Engineer: What are we starting from? The target is bacterial peptide deformylase: MAILPIYTYGAEVLKKTAKPVKAVSDELRELIDDMFETMYQANGIGLAAPQVGVSLRLLVADISMIEEYAETAPMVIINPQILSTRGEATMEEGCLSIPGVRETVTRPKLITLKYRDENFEEHIEEIDGLMSRVIQHELDHLNGELFVEKLDSKTRRDLKEELEAIKRGDVEAEYELAEK

The starting minibinder is: MDEILRIFKKRLFEFNRELRRLRASGRGSEARERLEEDYRKFMRKLYELLREHGEVFSKRTIHL

This is the structural model for those sequences.
Amino acid sequence: MAILPIYTYGAEVLKKTAKPVKAVSDELRELIDDMFETMYQANGIGLAAPQVGVSLRLLVADISMIEEYAETAPMVIINPQILSTRGEATMEEGCLSIPGVRETVTRPKLITLKYRDENFEEHIEEIDGLMSRVIQHELDHLNGELFVEKLDSKTRRDLKEELEAIKRGDVEAEYELAEK
Amino acid sequence: MDEILRIFKKRLFEFNRELRRLRASGRGSEARERLEEDYRKFMRKLYELLREHGEVFSKRTIHL
């Protein structure tokens, strides 16, 4: 198991549409373990494979570090597809790939998600609350999208210099960042 | 304190990995239940440590 470097705003892997996973190999299982370890050490509750330099439709999530969600299980989510959404929720988001930036984002409250688990078995589930928010955030990474793209034009303008600094590599975090 | 927290996070990862393995293997519910209880005890200690460490691990420091 290893701590993987986090790719940041501007990295090409974050701009791509990630490729479907075709099967769960031992290599993919190792990546899943590495992603969980990387996520925990960085104080993350979600992580998408593109953020660790791998353009695959794979994400992991665990919200149990937050005491009110202590009874939740971690999730491994492969080839996710949102089938439908309902409602709205506004919540502050931060991203390991955009260190130091936190902003509020409005997204659907409830999602119906089709995905495969780490045994490659298909599920269709309704997911709400914080886990719904995390999955939507991570799914955006699989589509080459970042949460800052959902902000209004004024807020994006206000963030422009900070985002350009990150893109140049003029950024630090308490977790390992990939070289630019 | 940072080293203590790093060790606790490593143990969190190890619990997660073992629980996932037990679910995948289909082993008897007693083994899974015991591990889940151990996990809950560990998590309570982690929450206590996080509270004592203050805002380093508050809602403002977590990432989606």

Analyst: It has two helices and a tail. On the first helix, Phe13 lies against target Phe36 and Tyr40, while the second helix meets the target loop around Ser64. The tail pairs with the target's backbone and sets Leu64 beside target His137. All structures and outcomes here are computed, with no experimental support.

Engineer: What do Phe13Asn and Arg20His do together in the first helix?

Analyst: Predicted binding is greatly reduced, and no reliable pose emerges. Originally, Phe13 covers the target's aromatic patch and Arg20 forms salt bridges with target Asp33 and Glu118. Losing hydrophobic bulk and positive charge could both matter, but their effects cannot be separated.

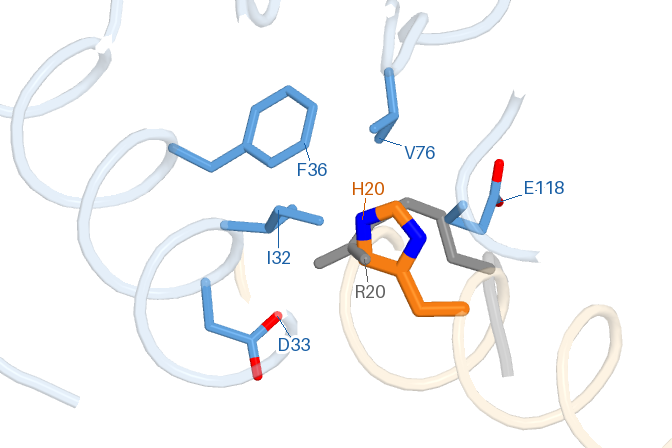
Arg20His near target Asp33, Phe36 and Glu118, with the old side chain gray, the new one orange and target residues blue. Only one of the repeated predictions is pictured each time, with dashes for its possible hydrogen bonds; the text counts only contacts that most of the models share.

Engineer: And Lys9Asn, on the same helix?

Analyst: Predicted binding is much weaker than at the start. Asparagine still touches target Tyr40 and hydrogen bonds to target Asn43, but loses lysine's contacts with target Gln41. Lysine's reach or charge may be important.

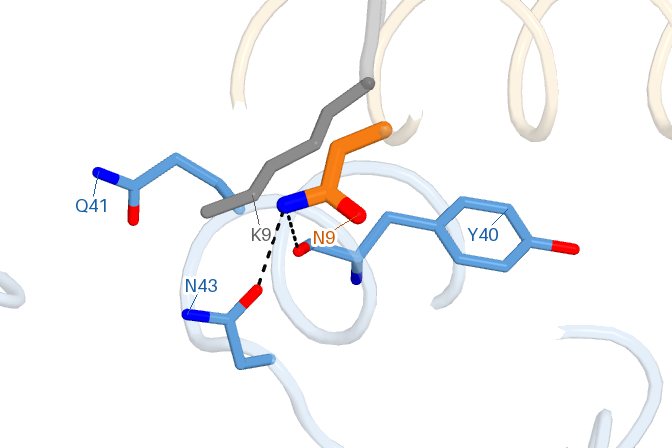
Lys9Asn beside target Tyr40, Gln41 and Asn43.

Engineer: What about Asn16Gln, further along that helix?

Analyst: Predicted binding is improved, so this becomes the reference, the design that subsequent variants build on and are compared with. The side chain trades its hydrogen bond to target Tyr40 for one to target Asp62, plausibly through its extra length. Binder Arg21 also gains a salt bridge with target Asp33.

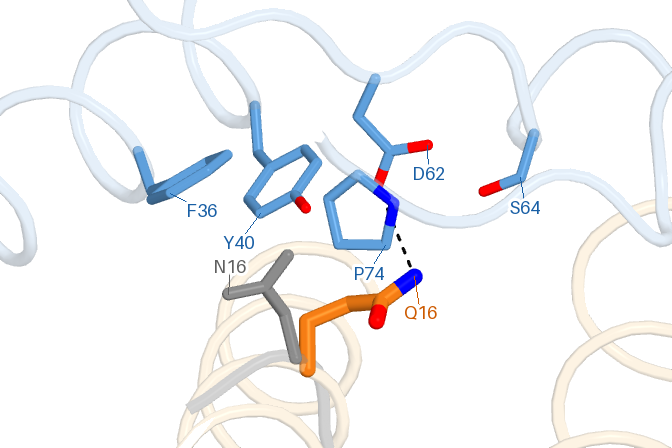
Asn16Gln among target Tyr40, Asp62 and Pro74.

Engineer: How does Arg20Trp fare with Leu64Tyr at the tail's tip?

Analyst: The predicted effect is strongly negative. Tryptophan rests against target Ile32, Phe36 and Val76 but cannot make arginine's salt bridges. Tyrosine keeps leucine's neighbors and adds others, including target Leu130. The extra packing may not repay the lost charge, though either change could be responsible.

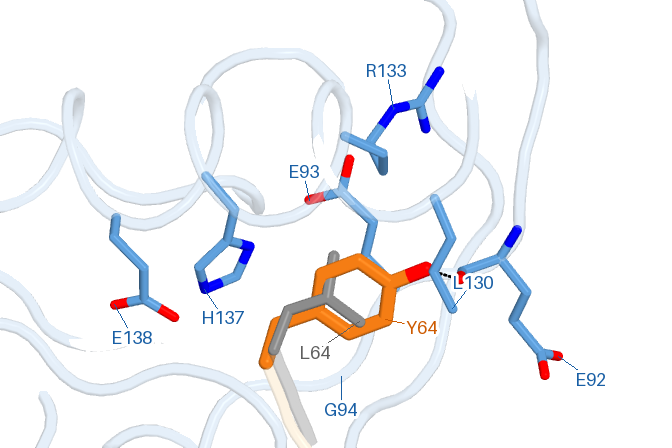
Leu64Tyr near target Glu92, Leu130, Arg133 and His137.

Engineer: What does Lys9Asn do with Gln16 in place?

Analyst: It is predicted to diminish binding sharply. In the reference, Lys9 touches target Gln41 and hydrogen bonds to target Asn43. The variant cannot be placed reliably, so its contacts are unknown.

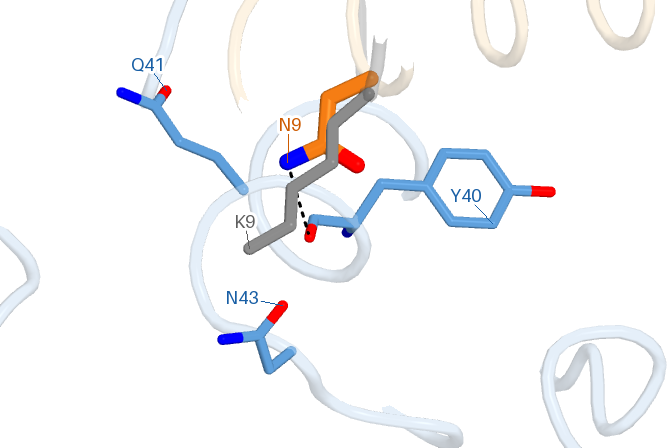
Lys9Asn with target Tyr40, Gln41 and Asn43.

Engineer: What about Ser58Thr and Ile62Val in the tail?

Analyst: Predicted binding is stronger, and both join the reference. Thr58 grazes target Ile66, where serine had no stable contact. Val62 preserves isoleucine's packing against target Ile45 and Ile66 and its backbone bond to target Arg102. Binder Lys59 gains a hydrogen bond to target Tyr69, so the pair may help the tail settle.

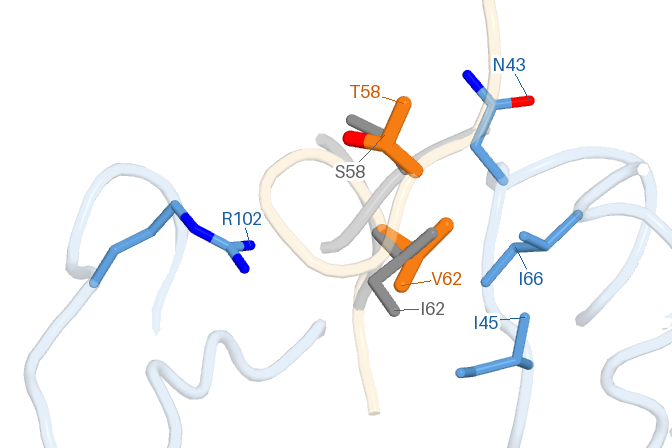
Ile62Val and Ser58Thr near target Ile45, Ile66 and Arg102.

Engineer: And Phe57Arg with Val62Asp, also in the tail?

Analyst: Predicted binding is far weaker, with no dependable pose. Reference Phe57 lies against target Asn43, Met65 and Ile66, and Val62 against target Ile45 and Ile66. Charged groups probably suit this largely greasy surface poorly.

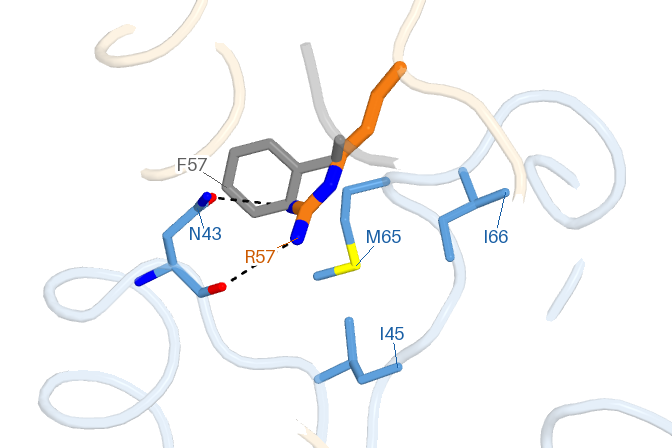
Phe57Arg beside target Asn43, Met65 and Ile66.

Engineer: What happens with the tail changes Phe57Leu and His63Gly?

Analyst: They are predicted to boost binding, and both are carried forward. Leu57 still touches target Asn43 and Met65. Gly63 gives up histidine's contact with target Leu96 but retains the backbone bonds to target Asn43 and Ile45, while binder Lys9 gains contact with target Met65. Smaller residues may ease the fit, though neither change is tested alone.

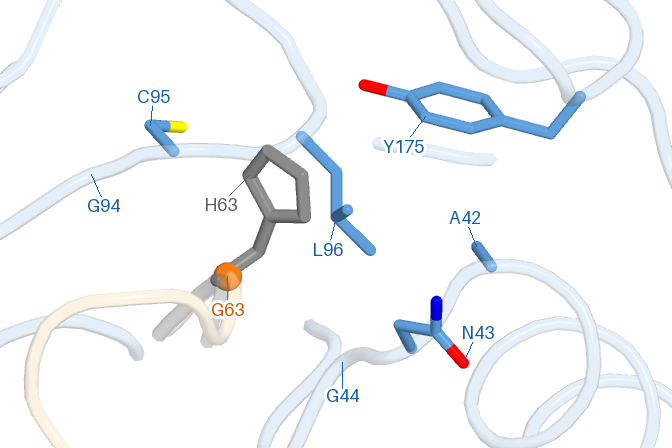
His63Gly near target Asn43, Gly44 and Leu96.

Engineer: How about Tyr39Phe in the second helix?

Analyst: Predicted binding is greatly reduced. Removing the hydroxyl eliminates the hydrogen bond to target Ser64, and phenylalanine finds no lasting partner. That bond probably helps position the helices, since binder Lys10 also loses its salt bridge with target Glu37.

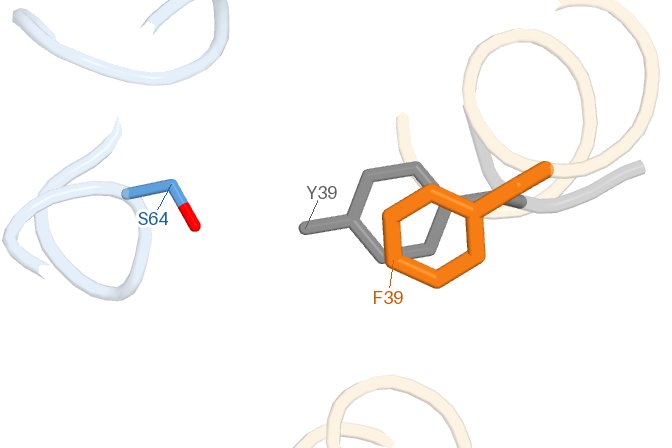
Tyr39Phe beside target Ser64.

Engineer: What if Lys9Asn comes with Arg60Lys in the tail?

Analyst: The predicted effect is strongly negative. Lys60 keeps arginine's backbone bond to target Arg102. Asn9 contacts target Tyr40, Gln41 and Asn43 but misses target Met65. Its earlier results make it the likelier cause, although lost contact with target Gln41 cannot be the common explanation.

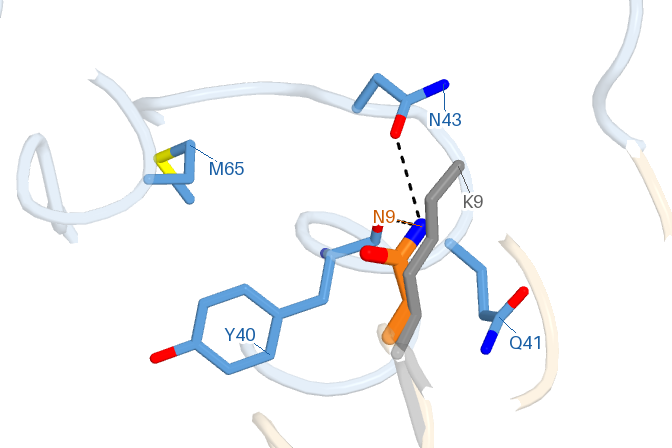
Lys9Asn among target Tyr40, Gln41, Asn43 and Met65.

Engineer: And Lys59Ile with Leu64Asn, both in the tail?

Analyst: Predicted binding is weaker. Ile59 loses lysine's contacts with target Tyr69 and Leu130 and only brushes target Ile66 and Arg102. Asn64 makes new backbone bonds to target Gly46, Gln51 and Glu138, but abandons leucine's packing against target Arg133, Val134 and His137. The new bonds apparently do not cover the combined losses.

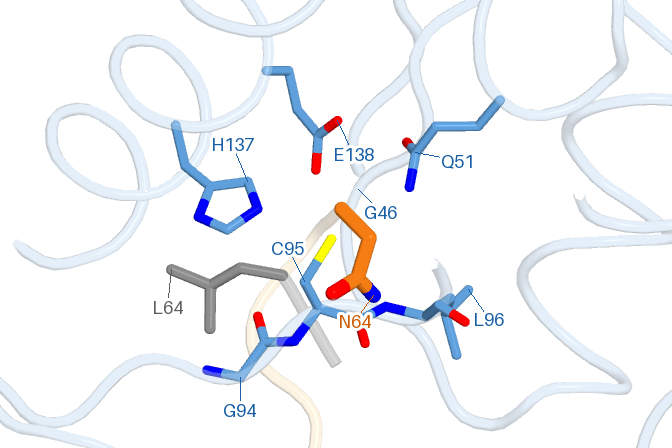
Leu64Asn near target Gly46, Gln51 and Glu138.

Engineer: What does Glu33Leu do in the second helix?

Analyst: Predicted binding is essentially unchanged, and the reference stands. Neither side chain makes sustained contact with the target, which probably explains the tolerance.

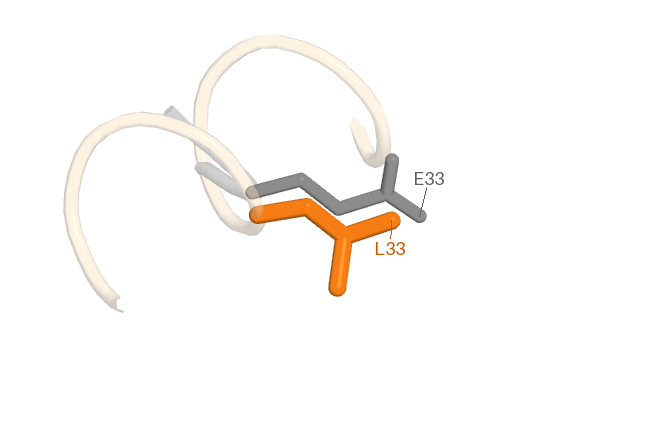
Glu33Leu, with no target residue close enough to draw.

Engineer: How about Arg6Ala in the first helix with Gly63Pro in the tail?

Analyst: The predicted effect is about neutral, so neither is kept. Position 6 bonds to target Gln41 through its backbone, which alanine preserves. Proline lacks a backbone NH and loses the bond to target Asn43, but keeps that to target Ile45. Its packing against target Gly44, Cys95 and Leu96 may compensate.

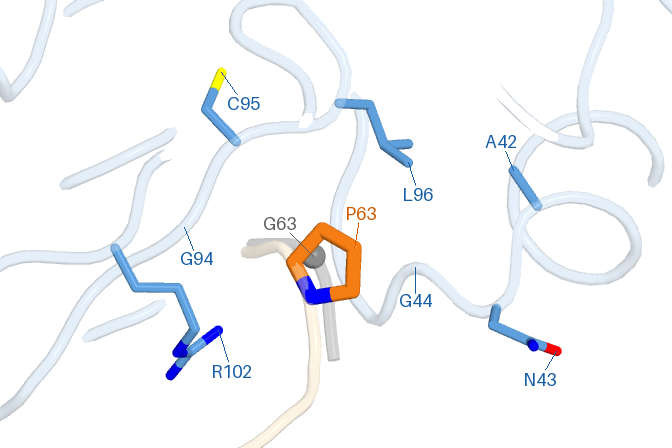
Gly63Pro beside target Gly44, Cys95 and Leu96.

Engineer: What about Lys9Tyr together with Leu64Ser?

Analyst: Predicted binding is reduced. Tyr9 keeps the hydrogen bond to target Asn43 and touches target Tyr40, but leaves target Met65. Ser64 exchanges leucine's packing and its bond to target Gly94 for a backbone bond to target Gln51. A looser tail tip is a plausible cause, though tyrosine may contribute.

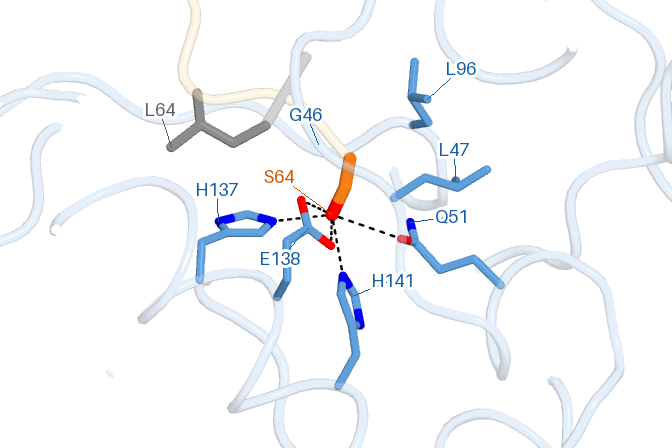
Leu64Ser near target Gln51, His137 and Glu138.

Engineer: And Gln16Met in the first helix with Arg40Asp in the second?

Analyst: They are predicted to diminish binding. Methionine retains contact with target Tyr40 and Pro74 but loses the hydrogen bond to target Asp62. Arg40 only skims target Glu71, and aspartate has no regular partner. The missing bond or repulsion between the acids could be responsible.

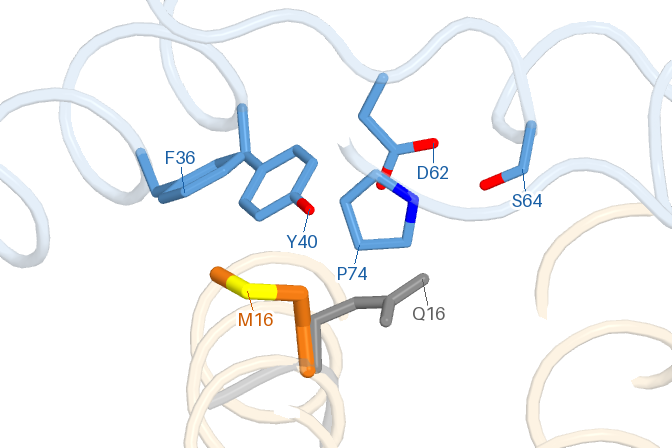
Gln16Met among target Tyr40, Asp62 and Pro74.

Engineer: What do Lys9Arg and Phe13Gln do in the first helix?

Analyst: Predicted binding is much weaker, and the pose is uncertain. Arginine preserves the charge of Lys9 near target Asn43, whereas glutamine removes the ring lying on target Phe36 and Tyr40. That suggests Phe13 matters, though it is never changed alone.

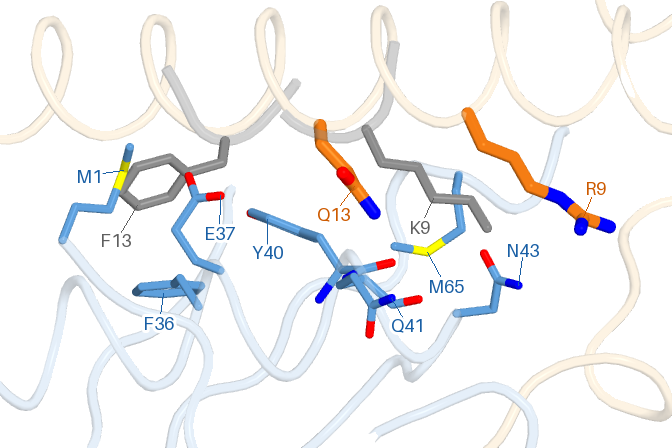
Phe13Gln and Lys9Arg near target Phe36, Tyr40 and Asn43.

Engineer: How does Glu14Leu fare on that helix?

Analyst: Predicted binding is about the same, so it is not adopted. Glutamate has no persistent contact, while leucine touches target Met1 and binder Lys10 gains packing on target Glu37. These additions may be too peripheral to help.

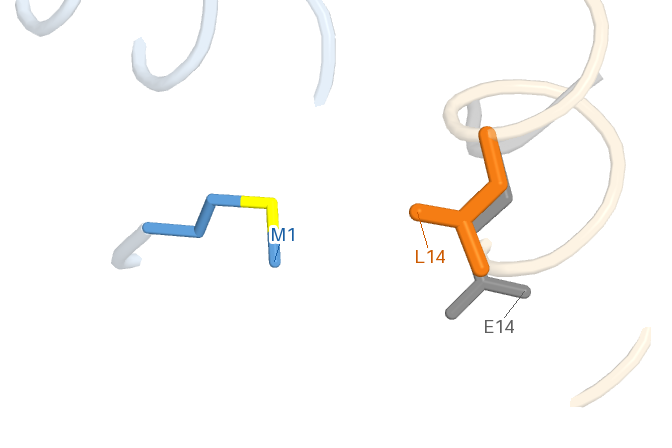
Glu14Leu beside target Met1.

Engineer: Which design is best overall?

Analyst: The one carrying Asn16Gln, Phe57Leu, Ser58Thr, Ile62Val and His63Gly. Its predicted binding is far stronger than the starting design's, with a confidently modelled interface. Its sequence is: MDEILRIFKKRLFEFQRELRRLRASGRGSEARERLEEDYRKFMRKLYELLREHGEVLTKRTVGL

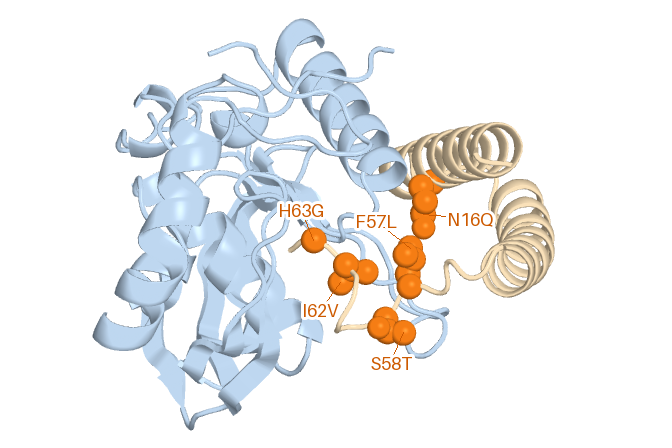
The final complex, with the target pale blue, the binder pale orange and side chains that differ from the start as orange spheres.

Engineer: So what does this target want from a binder?

Analyst: On the first helix, the predictions favor lysine at 9 near target Asn43, an aromatic ring at 13 over target Phe36 and Tyr40, glutamine at 16 reaching target Asp62, and arginine at 20 pairing with target Asp33 and Glu118. On the second, they favor the Tyr39 hydroxyl facing target Ser64.

In the tail, they favor modest hydrophobic residues at 57 and 62, lysine at 59, glycine or possibly proline at 63, and leucine at 64. The preferences at 9, 16 and 39 have support from single changes, while the rest are inferred from pairs. The predictions argue against asparagine at 9, removing the hydroxyl at 39 or the charge at 20, polar replacements at 13 or 64, and charges at 57 and 62.